Biochemist: The target is a transcriptional regulator from Hyphomicrobiales, possibly just one domain of it: MDGAANDPRTLRYVAEITRKLAKMLSRSRYHMLVYLLEMTAVEADSLADEQDPKRAPEPKRPQSSGG

The starting nanobody, numbered sequentially along its chain, is: QVQLQESGGGLVQAGGSLTLSCAVSGLTRSIFATGWFRQAPGKEREFVAAITAAGLLTYYTDSVKGRFTISRDNAKNTVFLQMNSLKPEDTAVYYCAALARVIGVPPLAPENYNYWGQGTQVTVSS

Modelled complex:
């Protein structure tokens, strides 16, 4: 099992790299790709926060029905 | 917990401008997007504009494109709505909202937003 994939430091690094990728494409016409990269970066930071009890955010809840 | 506080509303003549501010506090790292919605008397709350966490993408409803600009200052956790060329039909209570969950579609639907401010009144007189 690759424990590095669950390490909050790895998740922070994923968020950082993903934000850089989003910025690289930010002036392109690929707006949905930029959007998904931004969402990924925030999710990675949120997951890292859940691994740090002193900084853990409120857990996110799935939407019960479509919007 | 995320708290949102709007400011900058008021009375303005048609053709005028206002800047709305939304101060965001609490667990702000968990916010995926911040949006502005508005509700006129007797109408449903409608999407106005949204900006993603890094500010790389913005979205606008068609009736405000070219007149309104959403922006953010991440150092101050503040989102702005610059409203130019205001019309009487822009009269509404404007709400700031935060999206705090992953969604695979652009952040236009109010039912997907998790946290809401109390609203600020904008009145545009003719």
């Amino acid at each position: 099992m690759d424990g590095a994939a669950n390490d909050p430091r790895t998740l922070r690094y994923v968020a950082e790299i993903t934000r850089k990728l989003a910025k690289m494409l930010s002036r392109s016409r690929y707006h949905m790709l930029v959007y998904l990269l931004e969402m990924t970066a925030v999710e990675a930071d949120s997951l890292a926060d859940e691994q740090d009890p002193k900084r853990a955010p409120e857990p996110k809840r799935p939407q019960s029905s479509g919007g | 917990q995320v708290q949102l506080q709007e400011s900058g509303g008021g009375l303005v003549q048609a053709g005028g401008s206002l800047t709305l501010s939304c101060a965001v506090s609490g667990l702000t790292r968990s916010i995926f997007a911040t949006g502005w919605f508005r509700q006129a008397p007797g109408k449903e709350r409608e999407f106005v504009a949204a900006i993603t966490a890094a500010g790389l993408l913005t979205y606008y409803t068609d009736s405000v494109k070219g007149r309104f600009t959403i922006s953010r200052d991440n150092a101050k956790n503040t989102v702005f709505l610059q409203m130019n060329s205001l019309k009487p039909e822009d009269t509404a209570v404007y709400y700031c909202a935060a999206l705090a969950r992953v969604i695979g579609v652009p952040p236009l639907a109010p039912e997907n937003y998790n946290y809401w401010g109390q609203g600020t009144q904008v009145t545009v007189s003719s």

Structural biologist: All the structures and outcomes here are computed predictions, untested at the bench.

Biochemist: What does V105G do in the binder's CDR3?

Structural biologist: The mutant is predicted to bind more weakly than its parent, the starting design. Gly105 keeps valine's backbone hydrogen bond to the target's Tyr35, but neighbouring Ile103 loses its own. Glycine may leave the loop too flexible to hold both.

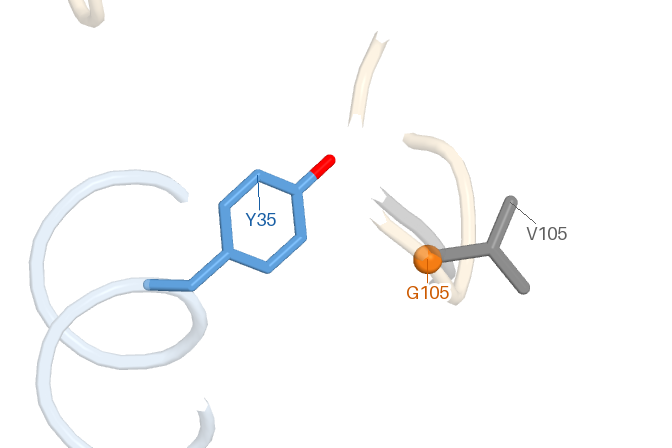
V105G near the target's Tyr35, with the old binder overlaid on the new pose, the old side chain gray, the new one orange and target residues blue. Each close-up shows one of several predicted models, with close polar atoms joined by dashes; some don't hold up in repeat predictions, and the text doesn't count them.

Biochemist: What about F32I in CDR1 with I103L in CDR3?

Structural biologist: Weaker binding is predicted. In the parent, Phe32 lies against the target's Met39, Val42, Glu43 and Lys60, while Ile103's backbone bonds to Tyr35. The mutant has no reliable placement. Isoleucine may cover that patch less well than a ring, but either change could be responsible.

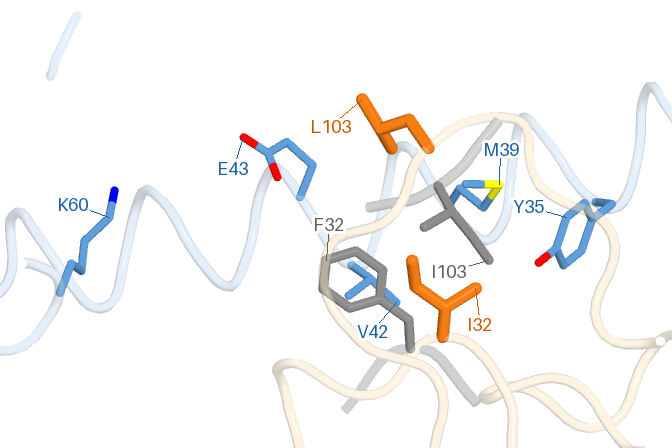
F32I and I103L with the target's Tyr35, Met39, Val42, Glu43 and Lys60.

Biochemist: And A53D, in CDR2?

Structural biologist: This one is predicted to bind more tightly and becomes the parent. Alanine only grazes the target's Glu38 and Val42, whereas aspartate rests against Val42. The binder shifts, bringing its Val102 against target Met39 and its Arg29 away from the target's Arg12 and Arg55, though Leu56 loses a backbone hydrogen bond to Glu38. Closer packing and less repulsion between positive charges may outweigh that loss.

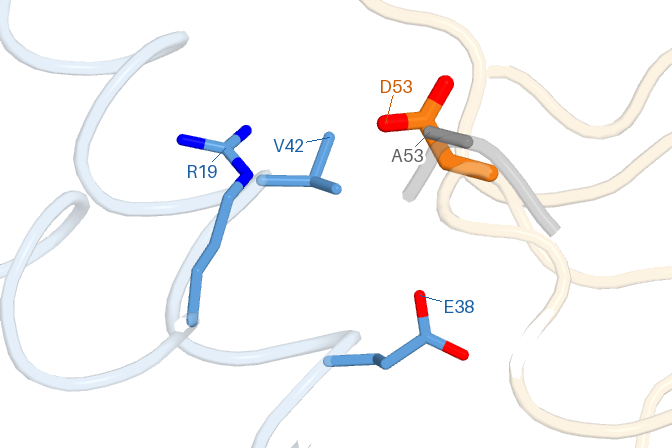
A53D with the target's Arg19, Glu38 and Val42.

Biochemist: How does P106W in CDR3 fare?

Structural biologist: It is predicted to bind much more weakly. Pro106 sits against the target's Met32, and with tryptophan the binder's position becomes uncertain. The change adds bulk and frees the backbone, either of which could disturb the loop.

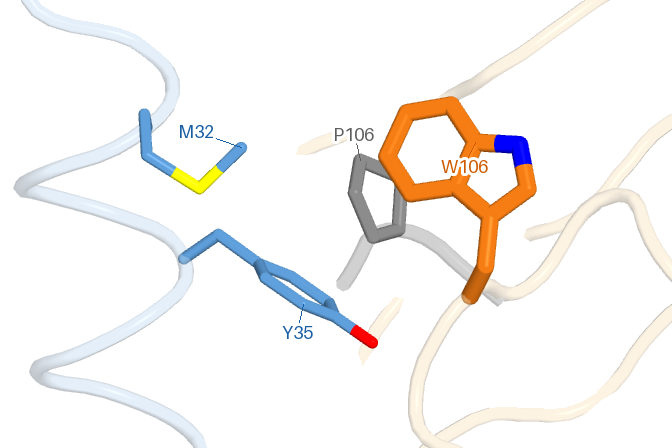
P106W with the target's Met32 and Tyr35.

Biochemist: Suppose D53N is combined with V102G in CDR3?

Structural biologist: Predicted binding is far weaker. Asn53 still meets the target's Val42, but Gly102 gives up valine's contact with Met39 and only brushes Edge residue Glu43. The binder shifts, restoring Leu56's backbone bond to target Glu38 and putting Arg29 against target Asp45 and near Arg12 again. Lost packing and renewed repulsion may both contribute, and the two changes can't be separated.

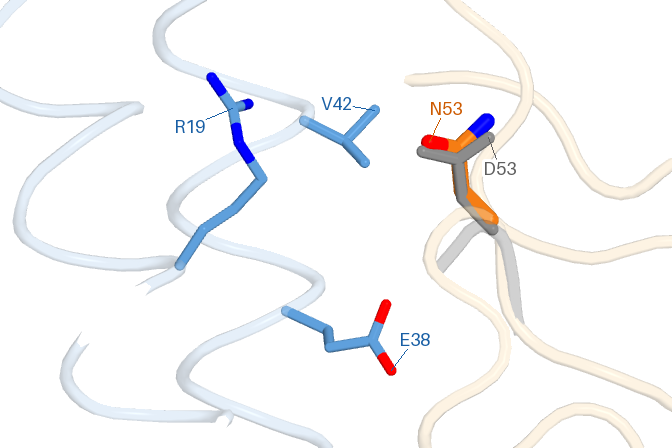
D53N with the target's Arg19, Glu38 and Val42.

Biochemist: What happens with T28D in CDR1 plus Y113R in CDR3?

Structural biologist: The pair is expected to bind much more weakly. Neither original residue touches the target consistently, yet the mutant has no dependable pose. The contacts don't explain this.

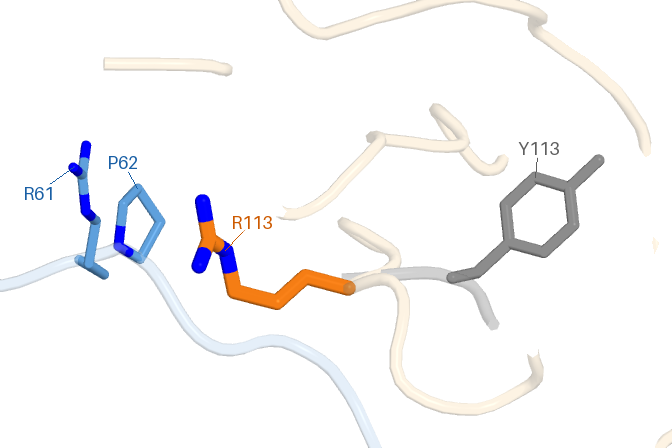
Y113R with the target's Arg61 and Pro62.

Biochemist: What about L56I, in CDR2?

Structural biologist: Much weaker binding is predicted. Leu56 nestles among the target's Ala22, Ser26, Val34 and Glu38, and the isoleucine mutant can't be placed with confidence. Isoleucine is just as large and similarly hydrophobic but branches nearer the backbone, so shape probably matters here.

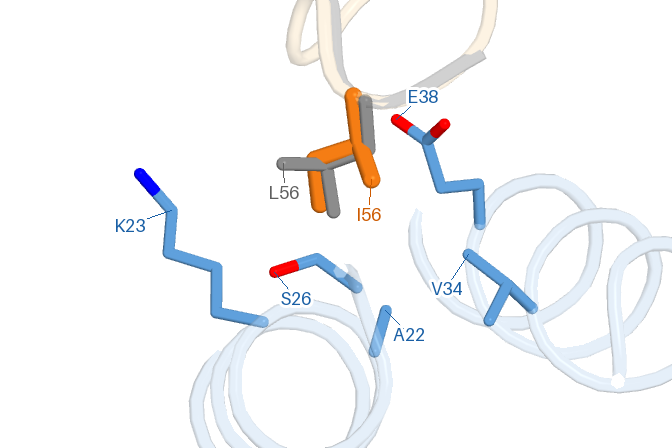
L56I with the target's Ala22, Lys23, Ser26, Val34 and Glu38.

Biochemist: And P107A in CDR3?

Structural biologist: That mutant is predicted to bind far more weakly. The proline lies against the target's Tyr35, and with alanine no clear pose emerges. Proline's ring probably both fits the aromatic side chain and stiffens the loop.

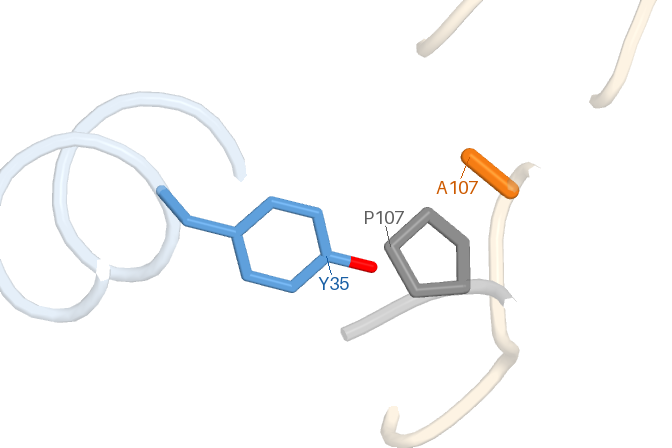
P107A with the target's Tyr35.

Biochemist: What does Y113S do alone?

Structural biologist: The prediction is much weaker binding. The binder's Tyr113 has no stable target contact to lose, yet serine leaves the complex poorly defined. The tyrosine might support CDR3 from within the nanobody.

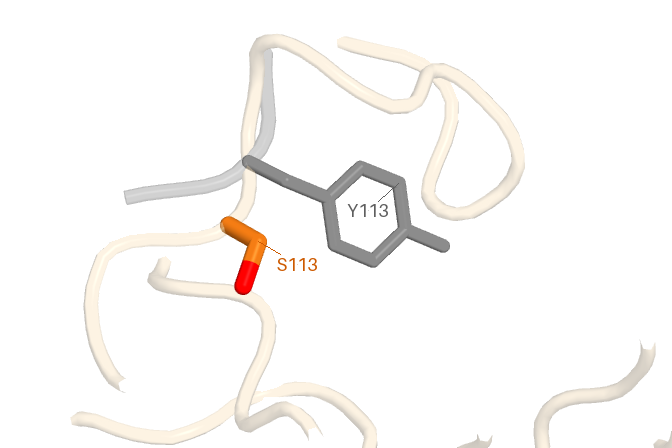
Y113S, with no target residue near enough to draw.

Biochemist: And next door, N114V?

Structural biologist: It is predicted to bind more weakly. Asparagine skims the target's Pro62, while valine leans on Arg61. As the binder shifts, its Arg29 gains a salt bridge with target Asp49 but also approaches Arg12. That repulsion may offset the gains, though the contacts don't settle it.

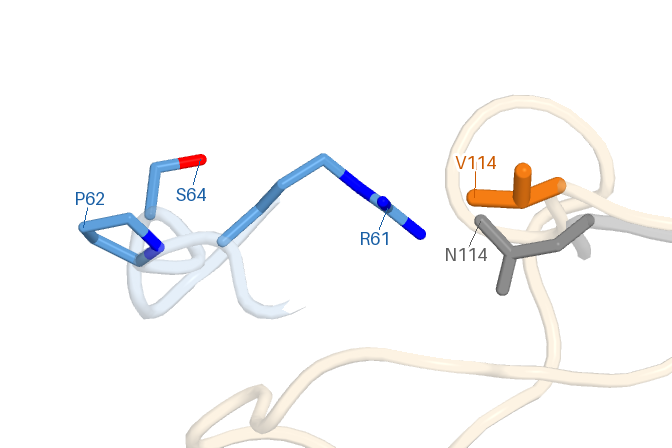
N114V with the target's Arg61, Pro62 and Ser64.

Biochemist: How about S30T in CDR1 together with L56N?

Structural biologist: Together they are predicted to bind much more weakly. The parent's Ser30 lightly touches the target's Val42, Ser46 and Asp49, and the mutant's placement is unreliable. Polar asparagine plausibly suits Leu56's site by target Ala22 and Val34 poorly, but S30T could contribute.

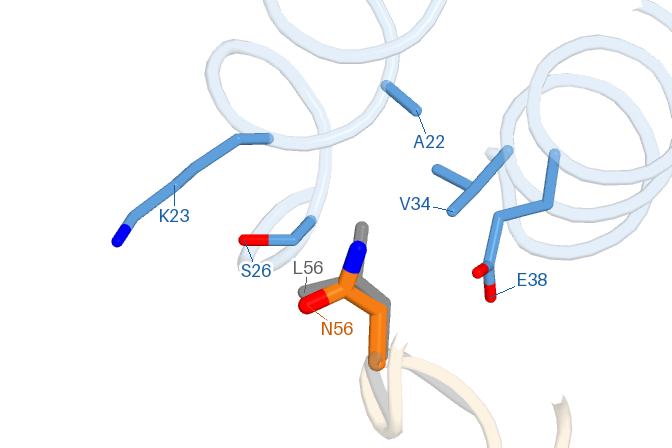
L56N overlaid on the parent's pose, with the target's Ala22, Lys23, Ser26, Val34 and Glu38.

Biochemist: What does Y113Q give?

Structural biologist: Far weaker predicted binding, again with an uncertain pose and no lost target contact at that position to explain it. Glutamine is longer than serine but also lacks a ring, which fits a structural role for the tyrosine.

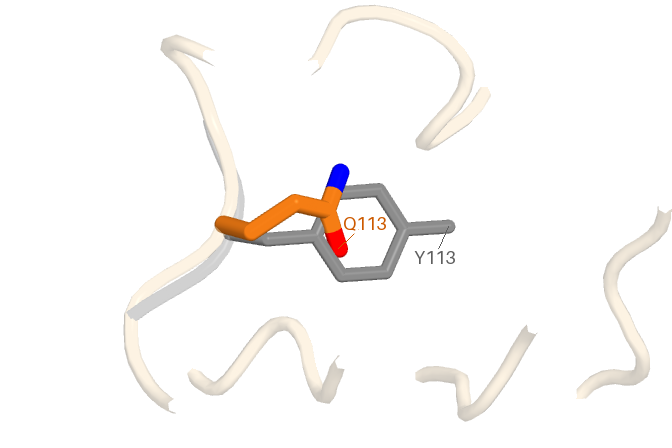
Y113Q overlaid on the parent's pose, with no target residue within drawing range.

Biochemist: And T28S with L56P?

Structural biologist: This mutant is expected to bind much more weakly, and no trustworthy pose emerges. Thr28 has no lasting target contact, while Leu56 has several. Proline could both shorten that side chain's reach and distort CDR2, although its effect isn't isolated.

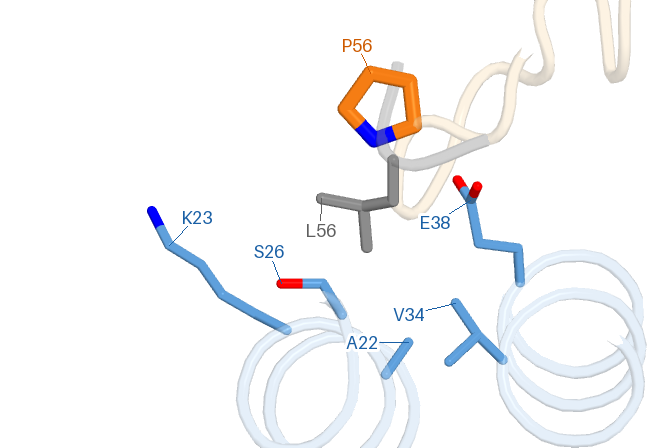
L56P overlaid on the parent's pose, with the target's Ala22, Lys23, Ser26, Val34 and Glu38.

Biochemist: What about L56S by itself?

Structural biologist: It is predicted to bind far more weakly, with the binder's position unresolved. Small, polar serine presumably can't fill the space by the target's Ala22 and Val34. Taken with isoleucine, asparagine and proline, this suggests the site needs leucine's shape as well as its hydrophobicity.

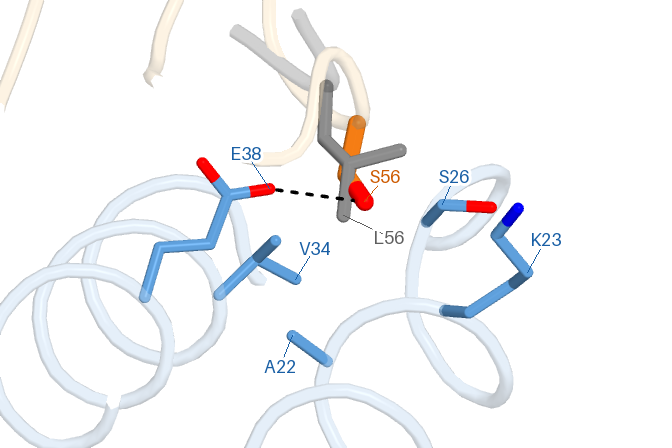
L56S with the target's Ala22, Lys23, Ser26, Val34 and Glu38.

Biochemist: How does I31Y in CDR1 fare with E111Q in CDR3?

Structural biologist: Binding is predicted to be much weaker. Ile31 only grazes the target's Val42, and Glu111 its Gly67, yet the mutant can't be placed reliably. Such light contacts explain little, and neither change can be singled out.

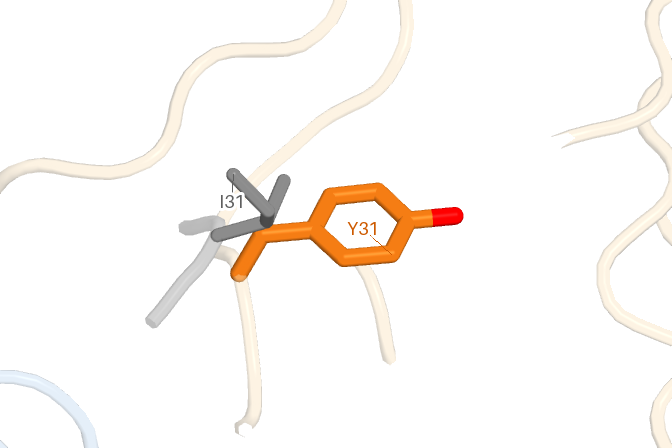
I31Y, with no target residue close enough to show.

Biochemist: What about T52Y in CDR2?

Structural biologist: The model predicts far weaker binding. Thr52 fits against the target's Tyr35 and Glu38 and hydrogen-bonds to the latter, while the mutant has no settled pose. Tyrosine keeps a hydroxyl, but on a long, bulky ring that probably overshoots and crowds the site.

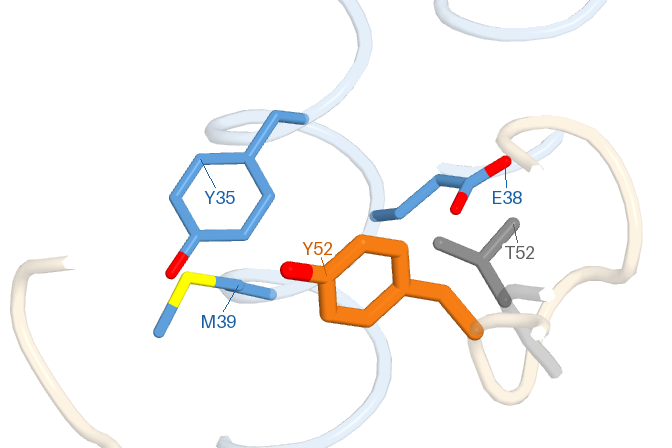
T52Y with the target's Tyr35, Glu38 and Met39.

Biochemist: And Y59N, also in CDR2?

Structural biologist: It too is predicted to bind much more weakly. Tyr59 makes only glancing contact with the target's Tyr35, but asparagine leaves the pose in doubt. That contact hardly accounts for the drop, so the ring may help shape the binder itself.

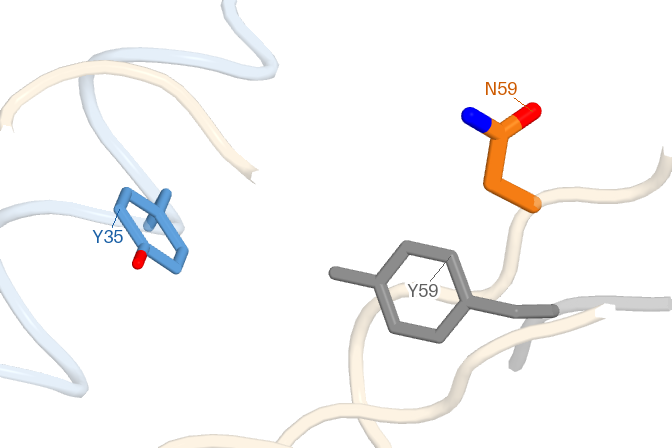
Y59N with the target's Tyr35.

Biochemist: What happens with S30R?

Structural biologist: Tighter binding is predicted, so this becomes the parent, keeping A53D. Serine only skirts the target's Val42, Ser46 and Asp49. In a shifted pose, arginine lies along Asp45 and Ser46 and forms a salt bridge with Asp49. It also comes near target Arg12, but matching the acidic patch apparently outweighs that repulsion.

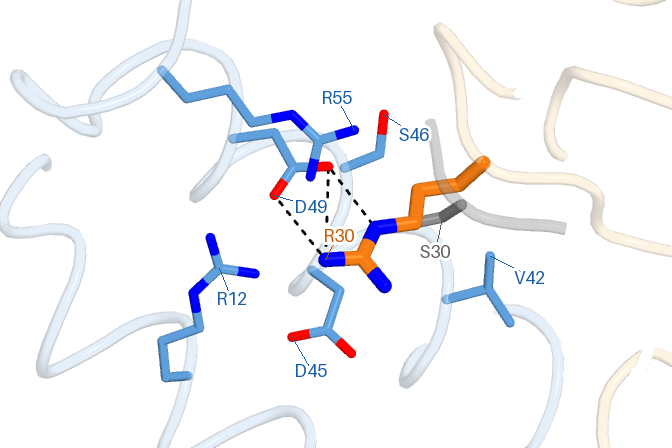
S30R with the target's Arg12, Val42, Asp45, Ser46, Asp49 and Arg55.

Biochemist: And F32Y with V102A?

Structural biologist: The mutant is predicted to bind more tightly, and both changes are kept. Tyr32 retains phenylalanine's contacts with the target's Met39, Val42 and Glu43 and adds a hydrogen bond to Glu43. The pose shifts, and Ala102 only brushes Met39 and Glu43, where valine rested on Met39. The new bond is a plausible reason for the gain, but neither change is tested alone.

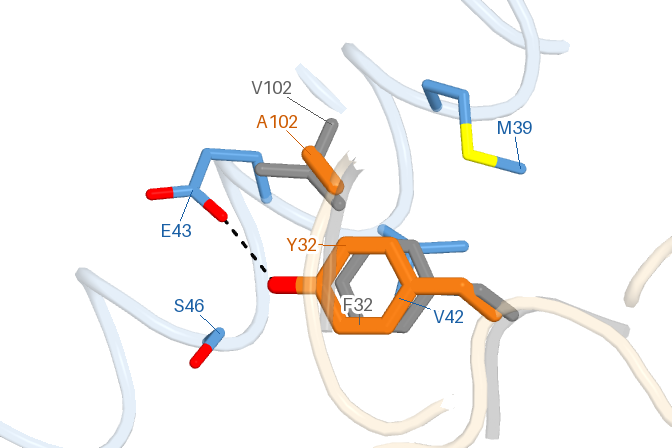
F32Y and V102A with the target's Met39, Val42, Glu43 and Ser46.

Biochemist: Which design is best overall?

Structural biologist: That last mutant, carrying S30R, F32Y, A53D and V102A. It is predicted to bind far more tightly than the starting design, with a confidently modelled interface. Its sequence is: QVQLQESGGGLVQAGGSLTLSCAVSGLTRRIYATGWFRQAPGKEREFVAAITDAGLLTYYTDSVKGRFTISRDNAKNTVFLQMNSLKPEDTAVYYCAALARAIGVPPLAPENYNYWGQGTQVTVSS

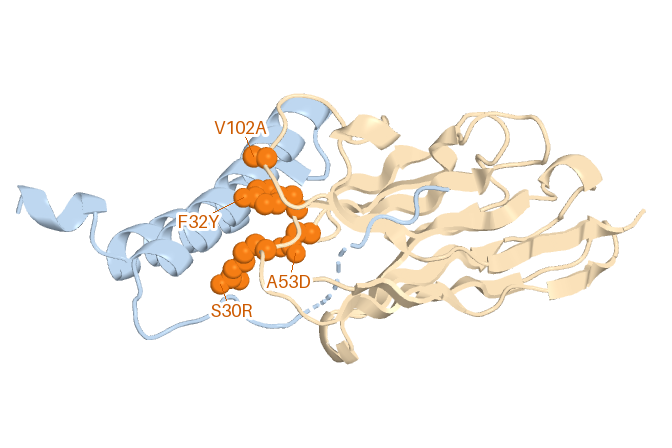
The whole final complex, with the target pale blue, the binder pale orange and side chains that differ from the start as orange spheres.

Biochemist: So what does this target want from a binder?

Structural biologist: The predictions favor close coverage of its helical surface. In CDR1, they favor arginine at 30 to reach target Asp49, and an aromatic ring at 32 over Met39 and Val42, with tyrosine also bonding to Glu43. In CDR2, they favor compact Thr52 hydrogen-bonding to target Glu38, Asp53 against Val42, and leucine specifically at 56. Ala54's backbone bond to Glu38 and Leu57's contacts with target His31, Val34 and Tyr35 complete that patch, though neither position is varied. In CDR3, they favor prolines at 106 and 107 against target Met32 and Tyr35, with the backbones of Ile103 and Val105 bonding to Tyr35.

They disfavor bulk at binder positions 52 and 106, glycine at 105 and probably at 102, and replacing Tyr59 or Tyr113 with smaller polar residues, despite how little those rings touch the target. Positive charge near the target's Arg12 calls for caution, since it is tolerated with Arg30, but the poses that put Arg29 there rank lower even when it gains a salt bridge.